# A nanobody against an HxlR-family transcriptional regulator

The target was a bacterial transcriptional regulator of the HxlR family.

Target sequence: MYSIDDKDYPCSTSVAMRFIGGKWKAAILIHLRDKKRYSELRKELGNITERTLSLQLKELEADGVVIRTVLTDKPPLRVEYELSKFGQTLIPLLDTISAFGREIAKNSDKVIIVQKECSMLNEQ

Starting nanobody, numbered sequentially rather than by an antibody scheme: QLQLVESGGGLVQAGGSLRLSCTASGSTYGMGWFRQGPGKEREFVAYIQDIGGRTYYADSVKGRFTISRDNAKNTLYLQMNSLKSEDTAVYYCAAENDDVAEKFVWGKGTRVTVSS

Folding the sequences together gives this model.
């Protein structure tokens, strides 16, 4: 039994999912292999709303997985995101999760491959 | 609607000090100060973000200005020391929207005049 912010988690797997689980967090982290502007990250993720992306990034920042940097060289202020040192350690795990997702897509009629995102990964 | 109310501007002699305040009516992600001098574009002065309390300063004010925030009072401060005539400007409080990154709300501004 683990506790995070006064909530109980039954095992270490559920602790990990508290940090990277859900529809968007793992995908955001994979797209942050390289430092990204907020606008670049939003475009790469496709159908995510500004509100959803901003809230997900705020949680990842609060959890120490992502670093937010404010660019102050010109108004208006702009922001960049990158993985923290801790966040970088998650990439091998996230690659394994992504590989498993591709296996699911090959083997399940529930998964339909549709238009790829406008990113350098659209050939996949 | 998020509203920002600045105070503390005024006339001060060069070398003097002044403290600006800005009270926000609601939740913000981060807050900062910008200024606009005569005939100039609005420029960045200082910013403090919510998570981690990281601060940012324009090179022209580093070592002289200190930004701080009292979260219990939803109030942002700018302590301005060793003021110079070039610091004469309208100072604007700005707050970053808590829900959508890079969206800012602005105060009406408070005038600071530094006489030589």
């Amino acid at each position: 039994m683990y506790s995070i912010d006064d909530k109980d988690y039954p095992c270490s797997t559920s602790v990990a999912m508290r940090f990277i689980g859900g529809k968007w967090k793992a995908a955001i982290l994979i797209h942050l292999r390289d430092k990204k502007r907020y606008s670049e990250l939003r475009k790469e993720l496709g159908n995510i709303t500004e509100r959803t992306l901003s809230l997900q990034l705020k949680e990842l920042e609060a959890d120490g997985v992502v670093i937010r940097t404010v660019l102050t060289d010109k108004p208006p202020l702009r922001v960049e995101y990158e993985l923290s040192k801790f966040g970088q350690t998650l990439i091998p795990l996230l690659d394994t999760i992504s590989a498993f997702g591709r296996e699911i897509a090959k083997n399940s009629d529930k998964v339909i491959i549709v238009q790829k995102e406008c990113s350098m990964l659209n050939e996949q | 609607q998020l509203q920002l109310v600045e105070s503390g501007g005024g006339l001060v002699q060069a070398g003097g000090s002044l403290r600006l305040s800005c009270t926000a009516s609601g939740s913000t992600y981060g807050m900062g100060w910008f200024r606009q001098g005569p005939g100039k574009e609005r420029e960045f002065v200082a910013y403090i973000q919510d998570i981690g309390g990281r601060t940012y300063y324009a090179d022209s004010v580093k070592g002289r200005f200190t930004i701080s925030r009292d979260n219990a009072k939803n109030t942002l401060y700018l302590q301005m020391n060793s003021l110079k005539s070039e610091d004469t400007a309208v100072y604007y409080c700005a707050a970053e929207n808590d829900d959508v990154a890079e969206k800012f709300v602005w105060g009406k501004g408070t005038r600071v005049t530094v006489s030589s």

All structures and binding outcomes here were predicted, with no laboratory measurement behind them.

## Contacts with target Val70, Leu77 and Arg68

Step 1 made the substitution Tyr47Phe, and computed binding went down sharply. Binder Tyr47 had rested against target Val70, on a strand, and Leu77, in a loop. The variant could not be placed reliably on the target. Since phenylalanine lacks only the hydroxyl, that group may have mattered, although the contacts did not show why.

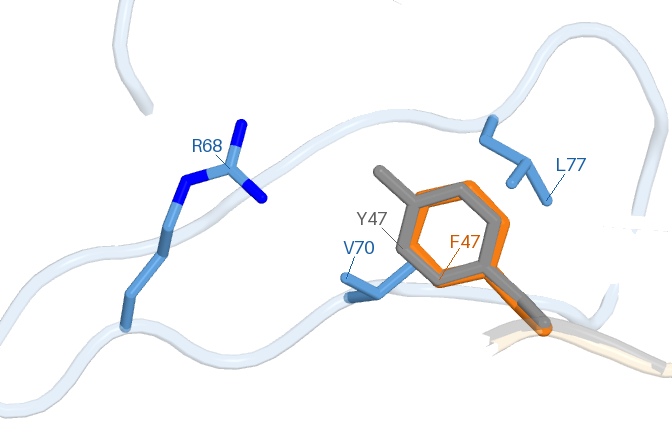
Tyr47Phe overlaid on the incumbent's pose, with the old side chain gray, the new one orange, and target Arg68, Val70 and Leu77 blue. The close-ups each come from a single predicted structure, whose polar contacts are dashed; the text goes by what most predictions agree on, which may be fewer bonds.

With Glu96Asp in step 2, computed binding fell steeply. Binder Glu96 had formed a salt bridge with target Arg68, and the variant's position was uncertain. Aspartate keeps the charge but is one methylene shorter, suggesting that reach mattered.

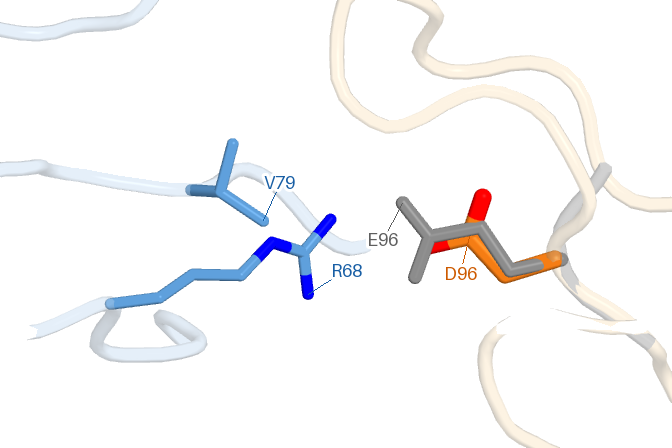
Glu96Asp overlaid on the incumbent's pose, near target Arg68 and Val79.

## The helical face and neighboring strands

Step 3, Tyr47Asn + Asp99Pro, sent computed binding far down. It removed both the ring lying against target Val70 and Leu77 and the carboxylate paired with target Arg51 on the helix. No dependable complex emerged, and the two effects could not be separated.

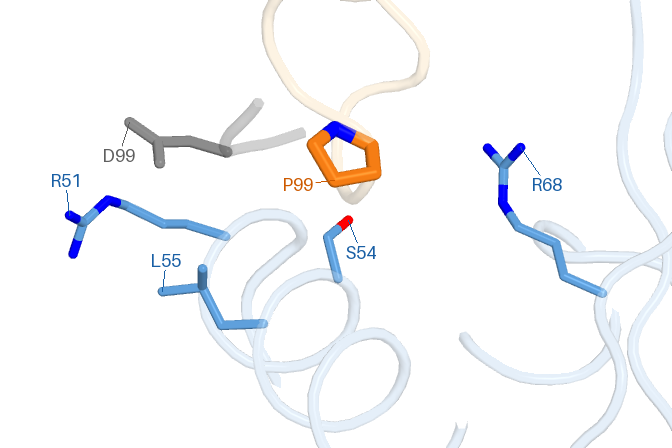
Asp99Pro overlaid on the incumbent's pose, near target Arg51, Ser54 and Leu55.

Tyr29Trp + Asp99Pro, in step 4, also lowered computed binding greatly. Binder Tyr29 had touched target Lys58 and Arg68 and hydrogen-bonded to Glu61. Exchanging it for a bulkier ring while giving up the salt bridge to target Arg51 left the binding mode unresolved.

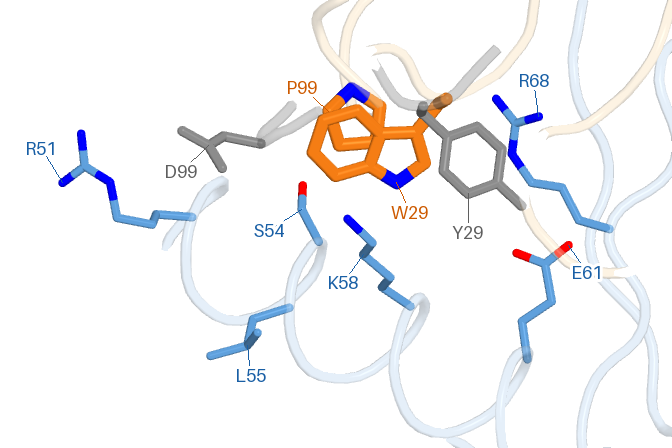
Tyr29Trp + Asp99Pro with target Arg51, Lys58, Glu61 and Arg68.

In step 5, Gln49Trp + Asp99Ile brought a large drop in computed binding. Binder Gln49 had hydrogen-bonded to target Glu61, and binder Asp99 had paired with target Arg51. The hydrophobic replacements probably suited these charged partners poorly, but no trustworthy structure was available to confirm it.

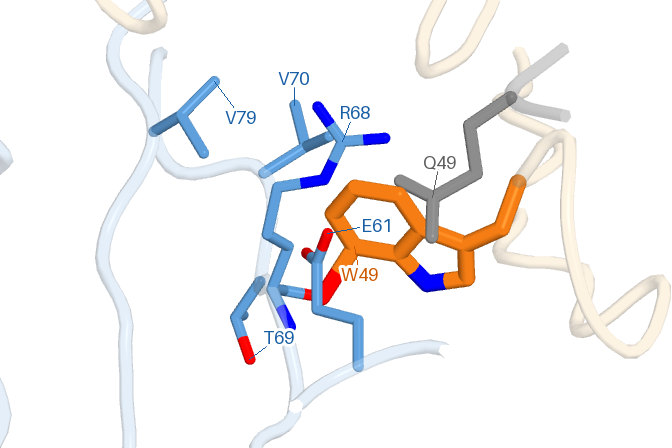
Gln49Trp with target Glu61, Arg68 and Val70.

Step 6 introduced Tyr56Trp + Asp98Trp, and computed binding went far down. Binder Tyr56 had lain against target Val70 and Thr72 and hydrogen-bonded to the Val70 backbone, while binder Asp98 had formed a salt bridge with target Lys58. Added bulk or lost polar contacts could explain why the variant found no clear placement.

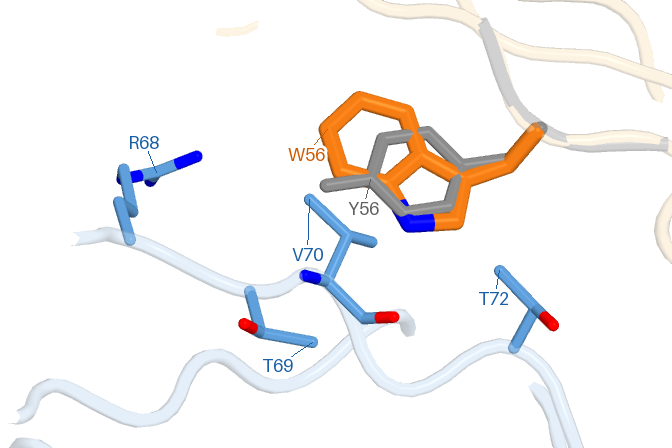
Tyr56Trp overlaid on the incumbent's pose, near target Val70 and Thr72.

After Glu96Trp + Asp99Glu in step 7, computed binding was much lower. Binder position 99 kept its charge, but position 96 lost the acid that had paired with target Arg68. The result agreed with step 2, although the second substitution and an uncertain pose prevented a firm attribution.

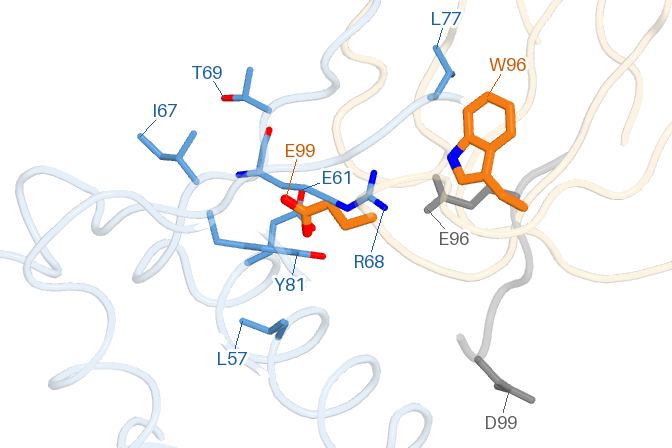
Glu96Trp + Asp99Glu overlaid on the incumbent's pose, with target Leu57, Glu61, Arg68 and Tyr81.

## The edge near target Arg37 and Tyr38

Step 8 tested Glu102Gly alone, and computed binding went down. Binder Glu102 had formed a salt bridge with target Arg37, contacted Tyr38, Arg78 and Val79, and hydrogen-bonded to the Val79 backbone. Glycine, having no side chain, only grazed target Arg68 and Val79, and binder Val100 also lost its contact with target Arg51. These losses plausibly accounted for the decline.

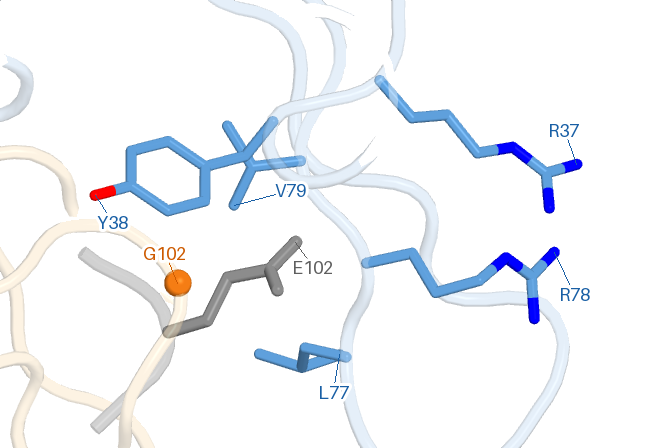
Glu102Gly with target Arg37, Tyr38, Arg78 and Val79.

Ala101Ser + Glu102Tyr drove computed binding far down in step 9. Binder Ala101 had sat against target Tyr38, its backbone hydrogen-bonded to target Ser54. Serine made that small side chain polar, while tyrosine removed the charge facing target Arg37. No convincing arrangement was predicted.

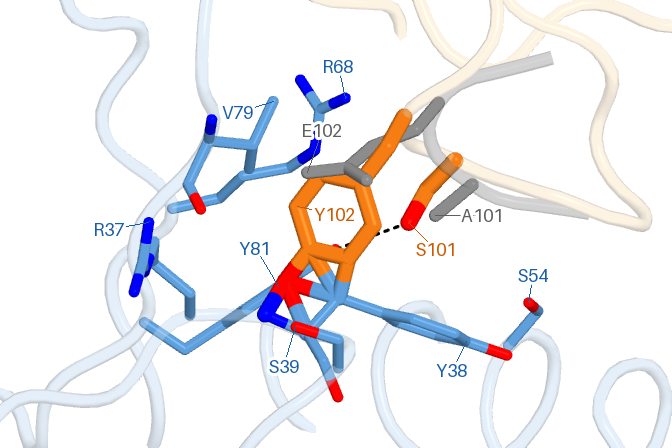
Ala101Ser + Glu102Tyr with target Arg37, Tyr38, Ser54 and Val79.

## The helix from target Arg51 to Glu61 and the adjoining strand

In step 10, Tyr29Trp + Asp50Trp cut computed binding severely. Binder Asp50 had made no lasting target contact, whereas binder Tyr29 had engaged target Lys58, Glu61 and Arg68. Two large rings may have crowded the site, but the model was too uncertain to tell.

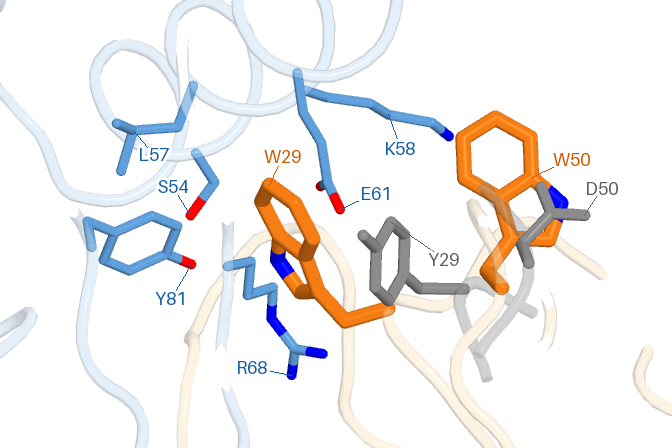
Tyr29Trp + Asp50Trp with target Ser54, Lys58, Glu61 and Arg68.

Step 11 combined Tyr56Phe + Asp99Ser, and computed binding dropped heavily. Phenylalanine lacked the hydroxyl to bond with the backbone of target Val70, and serine lacked the charge to pair with target Arg51. Either loss might have unsettled the complex. The starting design remained the incumbent.

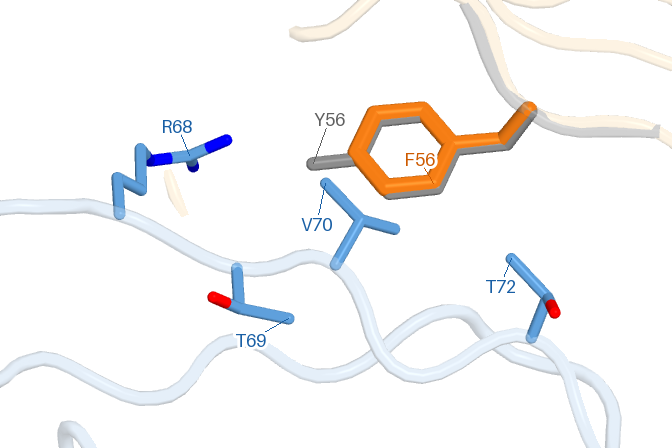
Tyr56Phe overlaid on the incumbent's pose, near target Val70 and Thr72.

With Asp98Phe + Asp99Pro in step 12, computed binding went up, and the variant became the incumbent. The aspartates' salt bridges to target Lys58 and Arg51 disappeared. Instead, binder Phe98 lay across target Ser54, Leu55 and Lys58, while binder Pro99 rested on target Arg51 and made a backbone hydrogen bond to Ser54. Lysine and arginine have long hydrocarbon stems, which may explain how this charged helix accommodated nonpolar partners.

Other contacts shifted too. Binder Tyr29 left target Lys58 and Glu61 for a hydrogen bond to Ser54. Binder Gln49 gained packing against target Val70 and a hydrogen bond to the Arg68 backbone, while binder Val100 lost target Arg51. Because Asp99Pro had accompanied large losses in steps 3 and 4, the gain could be assigned only to the pair.

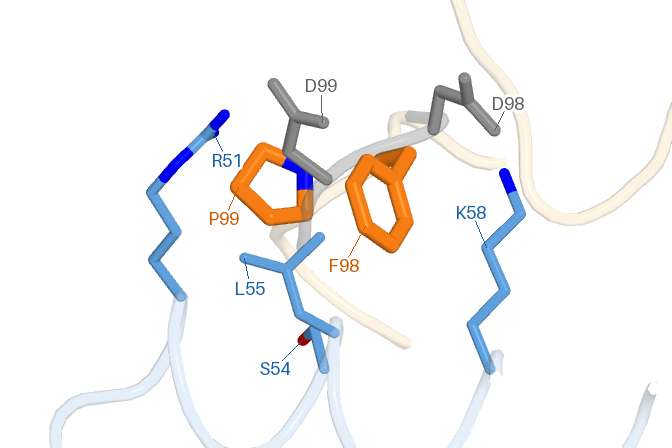
Asp98Phe + Asp99Pro with target Arg51, Ser54, Leu55 and Lys58.

Step 13 applied Pro99Asp + Val100Phe to the new incumbent, and computed binding went down steeply. It removed the proline seated on target Arg51 and enlarged a residue that had only brushed target Glu50. The pose became unreliable, perhaps through lost loop rigidity or excess bulk.

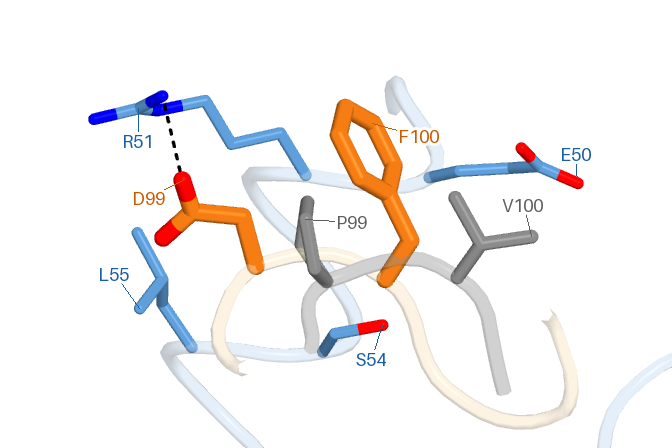
Pro99Asp + Val100Phe with target Glu50, Arg51, Ser54 and Leu55.

## The binder loops around positions 29 and 97–102

Tyr29Trp + Glu102Gly raised computed binding in step 14, and both substitutions were kept. Binder Tyr29 had hydrogen-bonded to target Ser54 and touched Arg68; the broader tryptophan packed against both. Binder Gly102 gave up the glutamate's contacts with target Arg37, Arg78 and Val79. Meanwhile, target Lys58 gained a hydrogen bond with the backbone of binder Thr28 and a salt bridge with binder Asp50.

Each substitution had appeared in earlier losses, Glu102Gly on its own. Their combination, or the interface rearranged in step 12, apparently changed the balance.

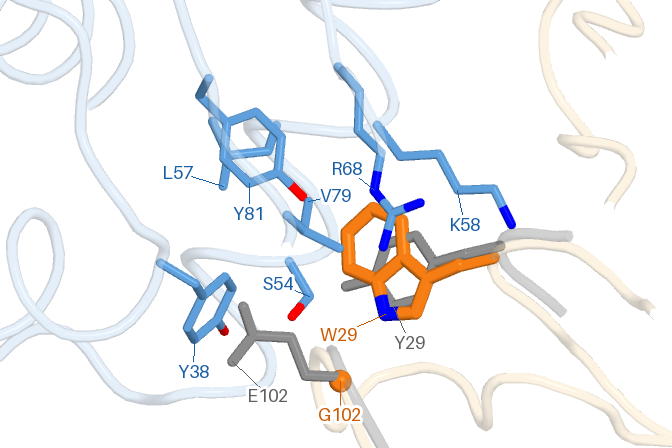
Tyr29Trp + Glu102Gly with target Ser54, Lys58, Arg68 and Val79.

Step 15 added Asn97Pro; computed binding went up, and the proline joined the incumbent. Neither residue touched the target consistently, so contacts did not explain the gain. Proline restricts backbone rotation and may have steadied the loop between binder Glu96 and Phe98.

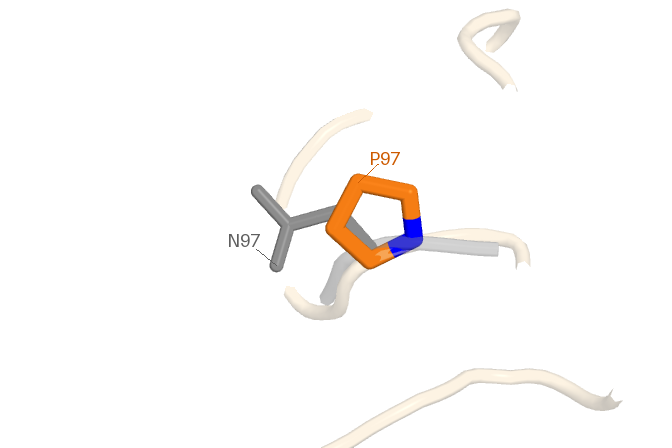
Asn97Pro, with no target residue close enough to be drawn.

## The surface from target Lys58 to Leu77

In step 16, Tyr47Glu + Ile51Glu took computed binding far down. Binder Tyr47 had covered target Val70 and Leu77, and binder Ile51 had nestled against target Lys58, Glu61 and Ala62. The variant had no well-defined position. Charge on a hydrophobic patch and repulsion from target Glu61 were both plausible causes.

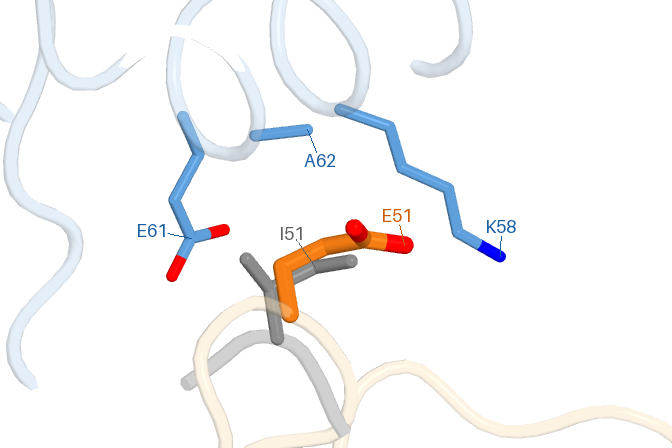
Ile51Glu with target Lys58, Glu61 and Ala62.

Tyr56Val + Ala101Ser followed in step 17, with a large fall in computed binding. Valine could not reproduce the tyrosine's hydrogen bond to the backbone of target Val70 and offered less surface to Val70 and Thr72. Serine added polarity where alanine had met target Tyr38. The doubtful model implicated neither over the other.

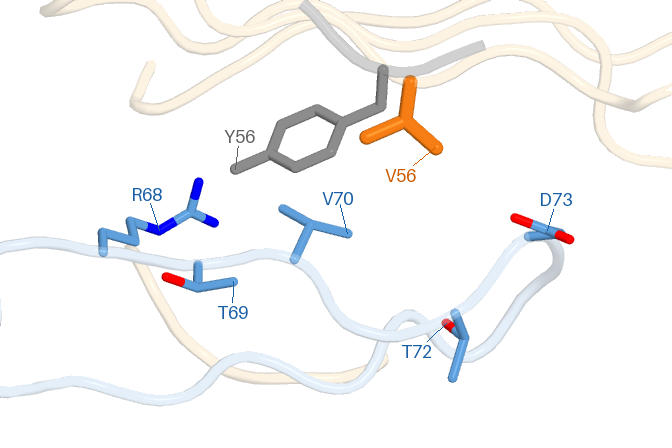
Tyr56Val with target Thr69, Val70 and Thr72.

Step 18, Arg54Leu + Phe98Ser, left computed binding much lower. Binder Arg54 had hydrogen-bonded to target Thr69, and binder Phe98 had covered target Ser54, Leu55 and Lys58. Removing the polar group, the ring or both presumably explained the lack of a credible complex.

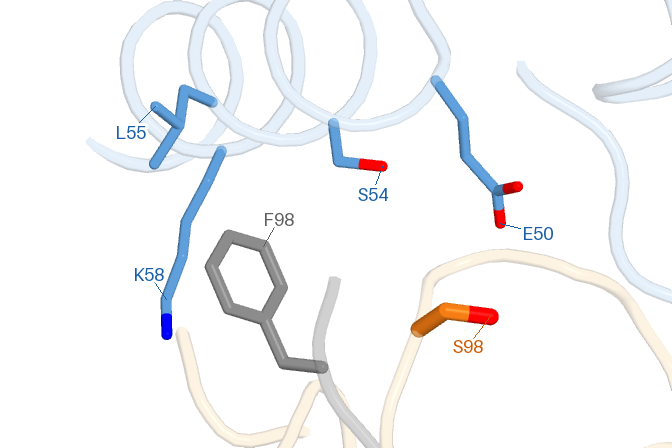
Phe98Ser with target Ser54, Leu55 and Lys58.

With Gln49Asp + Phe104Ile in step 19, computed binding went down sharply. Binder Gln49 had hydrogen-bonded to target Glu61 and the Arg68 backbone and touched Val70. Aspartate gained a salt bridge with target Arg68 but placed its negative charge near Glu61, and binder Thr28 lost its bond to target Lys58. Binder Ile104 contacted target Leu77 as phenylalanine had, making position 49 the likelier cause, although it was not tested alone.

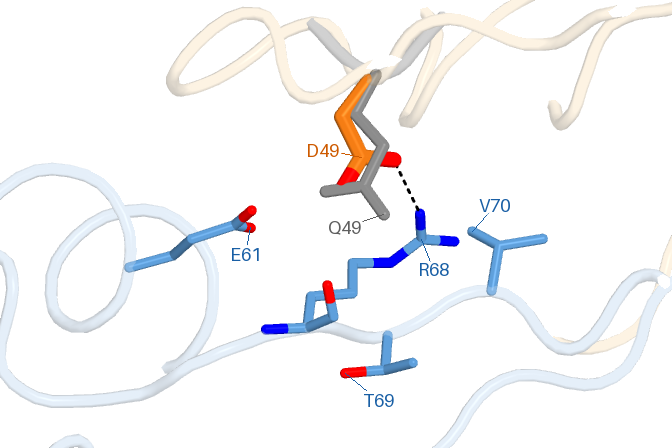
Gln49Asp with target Glu61, Arg68 and Val70.

## The whole interface

The best design was the incumbent from step 15, carrying Tyr29Trp + Asn97Pro + Asp98Phe + Asp99Pro + Glu102Gly. Its computed binding was far above that of the start, and its interface was confidently predicted.

Final sequence: QLQLVESGGGLVQAGGSLRLSCTASGSTWGMGWFRQGPGKEREFVAYIQDIGGRTYYADSVKGRFTISRDNAKNTLYLQMNSLKSEDTAVYYCAAEPFPVAGKFVWGKGTRVTVSS

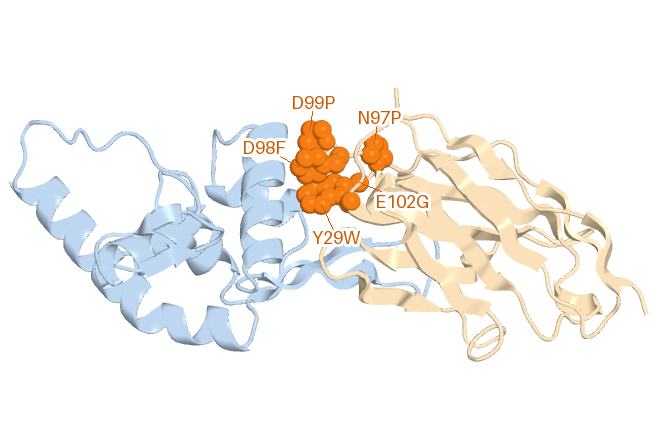
The final complex, with the target pale blue, the binder pale orange and the substituted side chains as orange spheres.

Along the target helix, the predictions favored nonpolar packing by binder Trp29, Ile51, Phe98 and Pro99, with Pro97 possibly stiffening the loop. Over target Val70, Thr72 and Leu77, the favored design retained an aromatic cover of binder Phe34, Phe44, Tyr47, Tyr56 and Phe104, though the first two were never varied. Its polar contacts paired binder Glu96 with target Arg68, binder Asp50 with target Lys58, binder Arg54 with target Thr69, and neutral binder Gln49 with target Glu61.

The predictions argued most directly against shortening binder Glu96 or removing the hydroxyl of binder Tyr47. Paired substitutions also cautioned against acids at binder positions 47, 49 and 51, serine at 101, and replacing Tyr56. Binder Trp29, Phe98, Pro99 and Gly102 were favored only in combination, and none was shown to help alone.